Researcher: The target is a DUF2285 domain-containing protein from Alphaproteobacteria: MTDYDRQHLKLYARLLDAEADDAPLADIVKILFGIDADAEPERAHKLHAGHLGRAHWMAENGYRNLIAG

The starting nanobody, numbered sequentially along its chain, is: QVQLVESGGGLVQAGGSLRLSCTASGRTSSVHVVAWFRQAPGKEREFLATVYWSGGRTYYMDSVKGRFTISRDKGKNTVYLQMDSLKPEDTAVYYCTAHEYGSIDDEYWGQGTQVTVSS

Predicted complex (target, then binder):
């Protein structure tokens, strides 16, 4: 687990919660990254995909209790 | 490493349909999400749709919502883009991309497949 991860545990938890709630991508990236998905769709996708993937990796590699919301 | 190969592009008349395929090989168990982009000559690259490997959750941009459908077949390590009601403005090179599970920044791109929609 990196220093970046320690600083973003809440973000990872929120991404996992949003996924579980079937939240729309536009809402997720607006709330969590401050990005308008219509104005910056490629950036919205990349930030969401990368950070959600990291959140899943951490939850499955012994860090679940740190990111449980 | 993950390698991506697109196929299924071609020439089609307006109002027609095409199905694109994106087949992953190599370390496919590390693939977390696959997306489709396109780029027309002289234009910026456009994100279209994404599908998550686990669970099959999808996201679409409004420009293609209702006309394009992204899906995946885990048994074949393949993602599809079904394109219906095609318009000349859909003419572009279509690319698939993948993000790896556990990495924020690592992504892979296919070579692209040309879709040409004639009026």
């Amino acid at each position: 687990m990196t220093d970046y991860d320690r600083q973003h545990l809440k973000l990872y938890a929120r991404l996992l919660d949003a996924e579980a709630d079937d939240a729309p991508l536009a809402d997720i990236v607006k709330i969590l990254f401050g990005i308008d998905a219509d104005a910056e769709p490629e950036r919205a996708h990349k930030l969401h995909a990368g950070h959600l993937g990291r959140a899943h990796w951490m939850a499955e590699n012994g860090y679940r209790n740190l990111i449980a919301g | 490493q993950v390698q991506l190969v697109e196929s299924g592009g071609g020439l089609v008349q307006a109002g027609g349909s095409l199905r694109l395929s994106c087949t992953a090989s190599g370390r496919t168990s590390s693939v977390h999400v696959v997306a489709w982009f396109r780029q027309a000559p002289g234009k910026e690259r456009e994100f279209l749709a994404t599908v998550y490997w686990s669970g099959g959750r999808t996201y679409y941009m409004d420009s293609v919502k209702g006309r394009f459908t992204i899906s995946r077949d885990k048994g074949k390590n393949t993602v599809y883009l079904q394109m219906d009601s095609l318009k000349p403005e859909d003419t572009a090179v279509y690319y698939c991309t993948a993000h790896e599970y556990g990495s924020i920044d690592d992504e892979y791109w296919g070579q692209g497949t040309q879709v040409t929609v004639s009026s």

Modeller: All structures and substitution effects here are computed predictions, not measurements.

Researcher: Does the mutant with V33W, Y59L and I104F still hold onto the target as well as before?

Modeller: No, it is predicted to hold on less well. Originally, binder Val33 meets target Ala49, binder Tyr59 meets target Leu25 and His48, and binder Ile104 nestles among target Tyr4, Gly50, His51 and Arg54. The larger rings may crowd these sites, but the mutant's placement is too uncertain to tell.

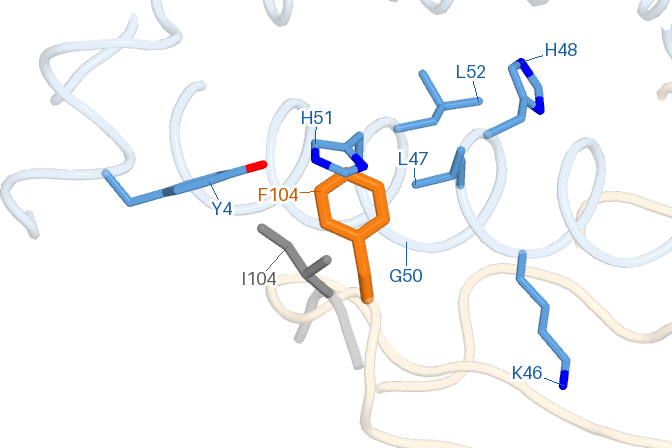
I104F is overlaid on the earlier pose near target Tyr4, Gly50 and His51, with the old side chain gray, the new orange and target residues blue. These views use one predicted model apiece and draw its polar contacts as dashes; the discussion ignores those that don't recur across predictions.

Researcher: Does combining Y59R, T97R, Y101A and G102N outperform the running best at binding?

Modeller: No, it is predicted to underperform badly, with no reliable binding arrangement. In CDR3, alanine removes the Tyr101 ring that lies against target His56, Trp57 and Glu60. Asparagine could also disturb binder Gly102, whose backbone hydrogen-bonds to target Gly53 and Arg54. No single substitution can be blamed.

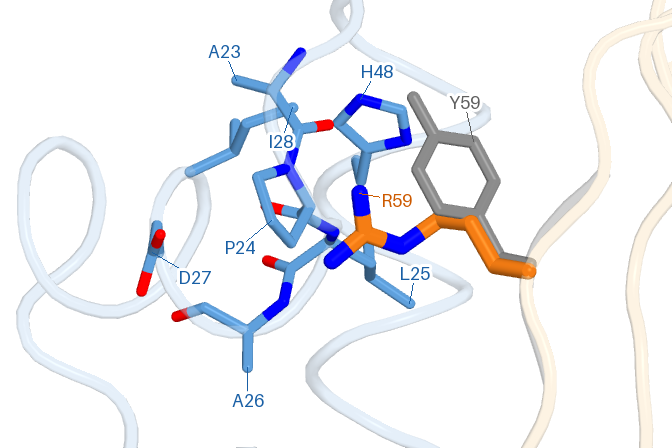
Y59R is overlaid on the earlier pose near target Leu25 and His48.

Researcher: Does Y59F alone reduce the binder's affinity?

Modeller: No, predicted affinity seems steady. The CDR2 ring loses contact with target His48 but stays against target Leu25, suggesting that the hydroxyl is dispensable in this setting. The starting design remains the running best.

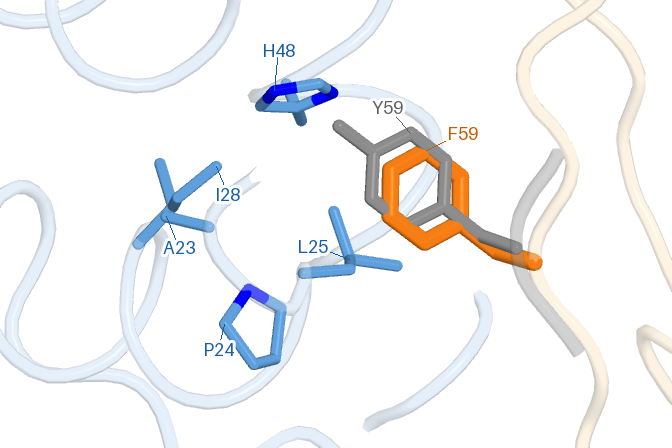
Y59F is shown beside target Leu25 and His48.

Researcher: Does the R57Q mutant hold on as well as before?

Modeller: Yes, about as well, by prediction. Arg57 in CDR2 forms a salt bridge with target Asp22 and a hydrogen bond to the target's Ala23 backbone. Glutamine gives up both and only grazes target Glu19, so those bonds appear to add little here. It is not carried forward.

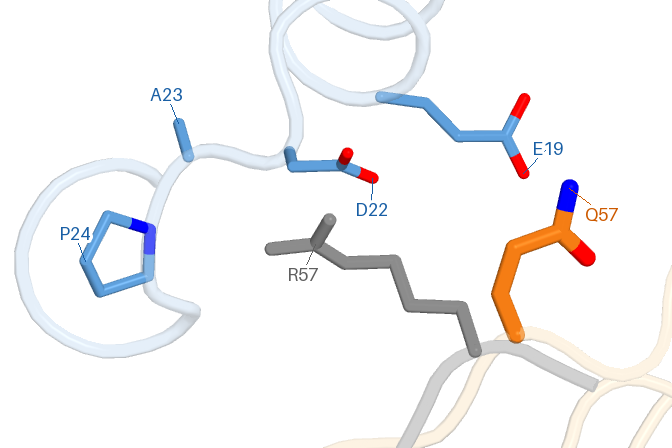
R57Q is shown near target Glu19, Asp22 and Ala23.

Researcher: Does the mutant with Y59I, Y101M and I104T outperform the running best?

Modeller: No, its computed binding is far poorer. It removes aromatic rings from CDR2 and CDR3 and puts a smaller, polar residue at binder position 104. Lost hydrophobic contact is a plausible cause, though no trustworthy placement emerges to support that.

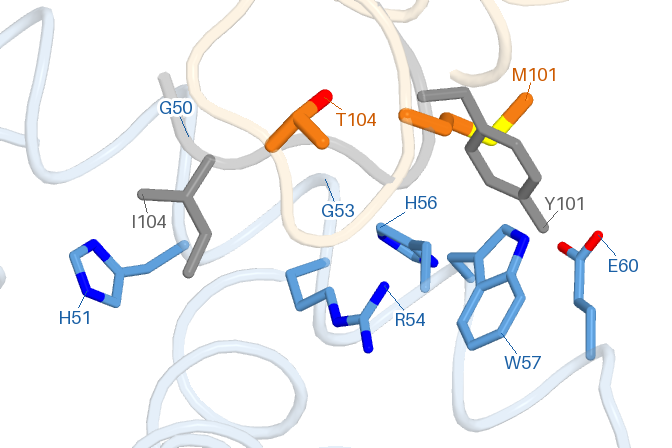
I104T and Y101M are overlaid on the earlier pose near target His51, Arg54, Trp57 and Glu60.

Researcher: Does Y52L reduce affinity?

Modeller: No, modelled affinity is about level. Tyr52 in CDR2 hydrogen-bonds to target His48 and leans on target Leu52. Leucine keeps the latter contact and trades His48 for target Glu19, so the hydrogen bond seems expendable. The running best is unchanged.

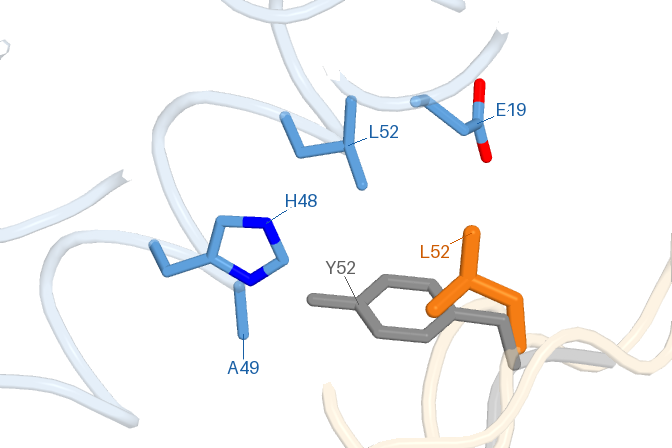
Y52L is shown near target Glu19, His48 and Leu52.

Researcher: With Y52W, Y101F and E107H, does the binder hold on as well?

Modeller: No, it is expected to hold on much less well. Binder position 52 gets bulkier, position 101 loses the hydroxyl that can bond to target Glu60, and position 107 loses the acid paired with target Lys46. The new contacts are uncertain, and these effects cannot be separated.

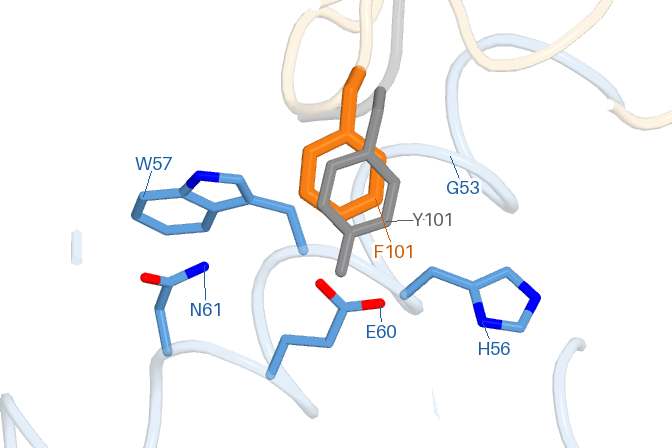
Y101F is shown near target His56, Trp57 and Glu60.

Researcher: Do V33A, G102P and S103Y together outperform the running best?

Modeller: No, they are predicted to perform alike. Binder Ala33 withdraws from target Ala49, which binder Tyr52 now reaches. Binder Pro102 keeps the backbone bond to target Arg54 and meets target Trp57, but lacks the amide hydrogen to donate to target Gly53. Binder Tyr103, like the serine, only skims target Gly50. Gains and losses may cancel, and the set is not kept.

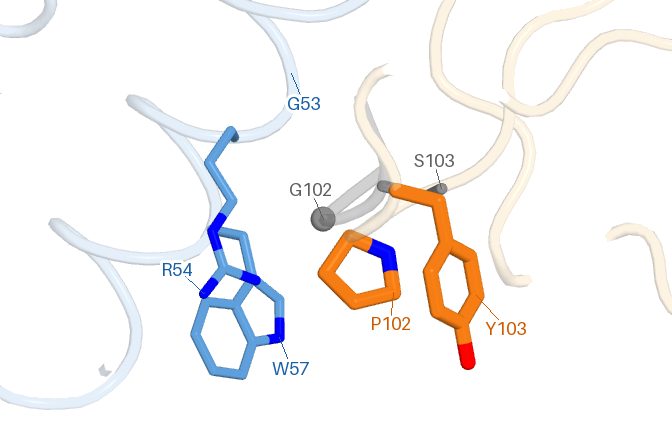
G102P and S103Y are shown near target Gly53, Arg54 and Trp57.

Researcher: Does combining V33A, Y52R and T97H reduce affinity?

Modeller: No, predicted affinity increases, making this the running best. Binder Arg52 exchanges the bond to target His48 for a salt bridge with target Glu19, still touching target Leu52. His97 in CDR3 rests against target Lys46, whereas threonine only brushed target His45. Ala33 in CDR1 recedes from target Ala49 as binder His32 makes contact there. Charge pairing and a closer fit could both contribute, but the credit is shared.

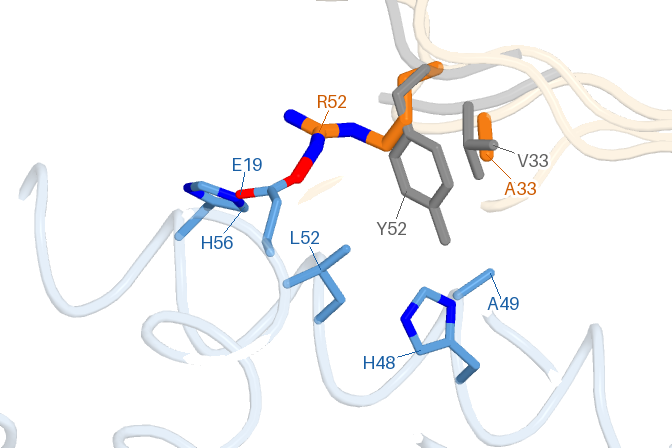
Y52R and V33A are shown near target Glu19, Ala49 and Leu52.

Researcher: Does that design hold on as well with I104P added?

Modeller: No, its modelled hold is far weaker. Ile104 in CDR3 reaches target Tyr4, His51 and Arg54. Proline retains Arg54 and picks up target Gly50, but loses Tyr4 and His51. It may be too short to fill this site, or may constrain the loop unfavorably, so isoleucine stays.

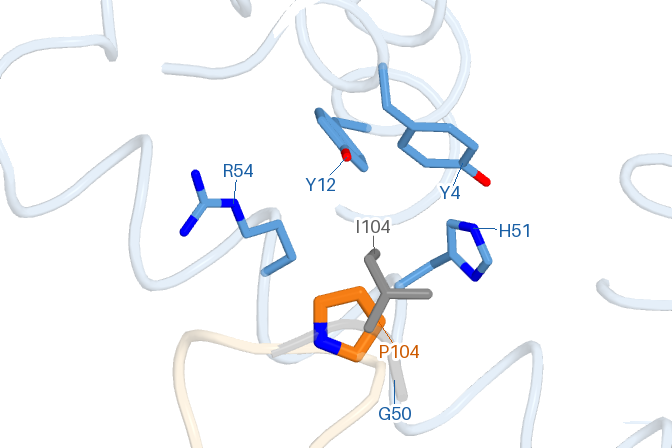
I104P is shown near target Tyr4, Gly50, His51 and Arg54.

Researcher: Does the H32P mutant outperform the running best?

Modeller: Yes, it is predicted to outperform it, and becomes the running best. Pro32 in CDR1 gives up a hydrogen bond to the target's Ala49 backbone but still covers target Ala49, Leu52 and Gly53. Its compact, rigid ring may suit a helix face with such small residues. Elsewhere, binder Arg52 moves from target Glu19 and Leu52 to a salt bridge with target Asp22 and a bond to the target's Ala23 backbone. Binder Asp62 also escapes the like charge of target Asp38, so the benefit may be partly indirect.

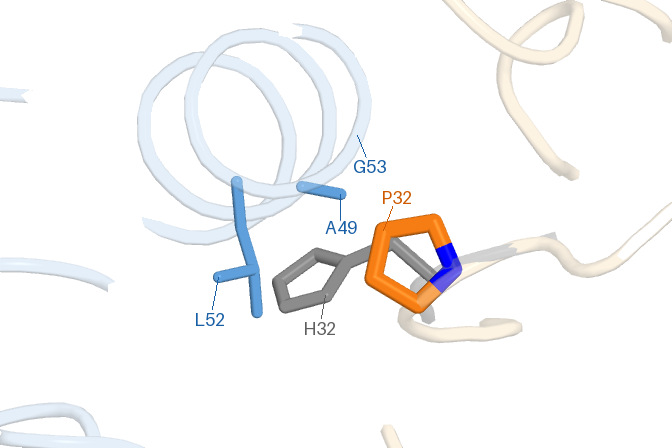
H32P is shown near target Ala49, Leu52 and Gly53, with the old binder overlaid on the new pose.

Researcher: Does adding R57S, E100P, S103P and E107Q reduce affinity?

Modeller: No, computed affinity rises, and all of them enter the running best. Binder Ser57 relinquishes the arginine's bonds to target Asp22, leaving binder Arg52 paired with it. Binder Gln107 replaces the salt bridge to target Lys46 with a hydrogen bond. The new prolines make only glancing contact, but may stiffen CDR3. Binder Tyr101 gains contact with target His56 and binder Ile104 with target Gly50, while hydrogen bonds to target Glu60 and Arg54 disappear. The contacts alone do not explain the gain.

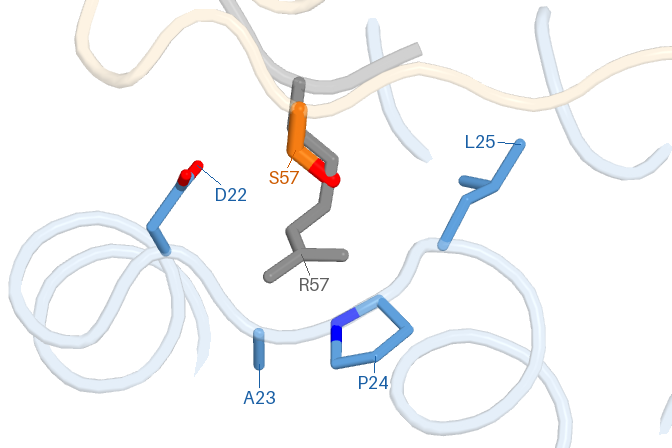
R57S is shown beside target Asp22, Ala23 and Pro24.

Researcher: Does the mutant with P32L, R52P, G55A and I104F hold on as well?

Modeller: No, the predicted hold is much weaker, and its position on the target is unresolved. Proline at binder position 52 cannot make the salt bridge to target Asp22, and the other substitutions all add bulk at or near the interface. Any of these could matter.

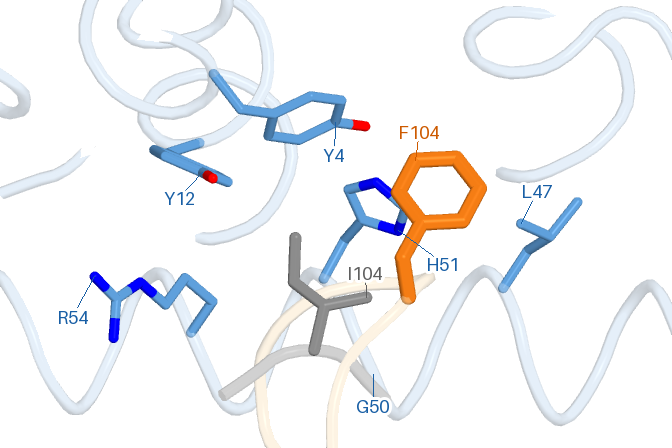
I104F is overlaid on the earlier pose near target Tyr4, His51 and Arg54.

Researcher: Does the reversion R52Y outperform the running best?

Modeller: No, it underperforms by a wide margin in the prediction. Tyrosine regains its hydrogen bond to target His48 and touches target Leu25, but abandons target Asp22 and Ala23. Tyrosine and leucine performed alike here while the binder still had Arg57. With that gone, Arg52 may have become important as the positive partner for this acidic patch, and it stays.

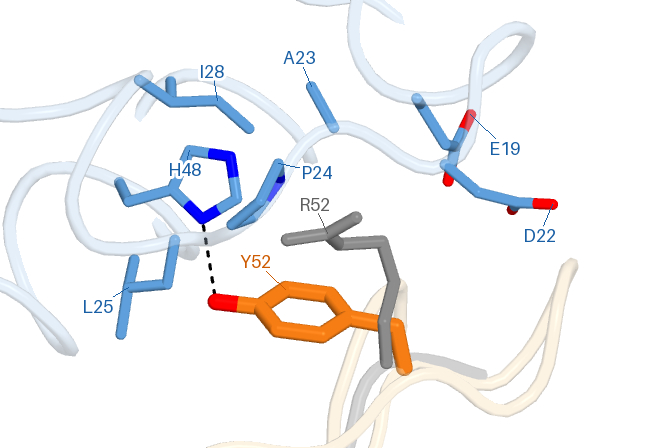
R52Y is shown near target Asp22, Ala23, Leu25 and His48.

Researcher: Does P32L on its own reduce affinity?

Modeller: Yes, predicted affinity drops sharply. Leucine still touches target Ala49 and Leu52 but loses target Gly53. Farther away, binder Arg52 loses its salt bridge to target Asp22, and binder His97 its hydrogen bond to target His45. As with the histidine comparison, this suggests that proline helps position the rest of the binder, so it stays.

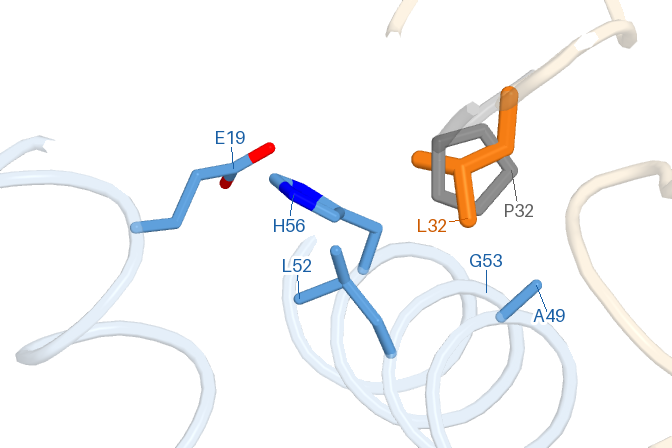
P32L is shown near target Ala49, Leu52 and Gly53.

Researcher: Does the Y59L mutant hold on as well as before?

Modeller: No, it is predicted to hold on less well. Binder Tyr59 now lies against target Leu25 and Ala37 and hydrogen-bonds to target Asp38. Leucine keeps the nonpolar contacts and adds target Ala26, but cannot make those bonds. The binder also loses its Arg45 salt bridge to target Glu42 and its Gln107 bond to target Lys46. Since phenylalanine was tolerated earlier, the ring may be what matters, though the hydroxyl could count in this setting.

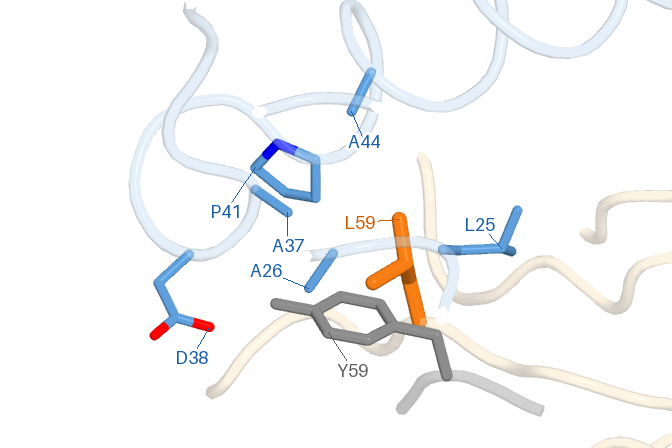
Y59L is shown near target Leu25, Ala37 and Asp38.

Researcher: Which design is best overall?

Modeller: The one carrying H32P, V33A, Y52R, R57S, T97H, E100P, S103P and E107Q. It is predicted to bind far better than the start, with a confidently modelled interface: QVQLVESGGGLVQAGGSLRLSCTASGRTSSVPAVAWFRQAPGKEREFLATVRWSGGSTYYMDSVKGRFTISRDKGKNTVYLQMDSLKPEDTAVYYCHAHPYGPIDDQYWGQGTQVTVSS

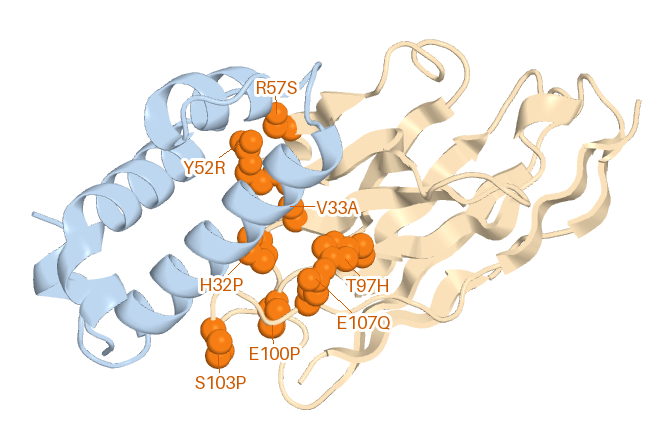
The whole final complex shows the target pale blue, the binder pale orange and the side chains that differ from the start as orange spheres.

Researcher: What does this target want from a binder?

Modeller: The predictions favor close cover of the target helix running from Pro41 to Glu60. On the binder, that means a compact proline at 32 over target Ala49, Leu52 and Gly53, and a branched hydrophobic residue, Ile104, among target Tyr4, Gly50, His51 and Arg54. Binder Tyr101 lies across target His56, Trp57 and Glu60, and framework Phe37 and Phe47 cover target Glu42 and His45, though none of these is tested alone.

Beside that helix, they favor a positive binder Arg52 facing target Asp22 and an aromatic residue at binder position 59 against target Leu25. Binder His97 and Gln107 provide polar partners for target His45 and Lys46, while binder position 57 tolerates smaller, neutral residues.

In the improved binder, the predictions argue against leucine at 32 or 59, tyrosine at 52 and proline at 104. They also discourage replacing several of these contact residues at once.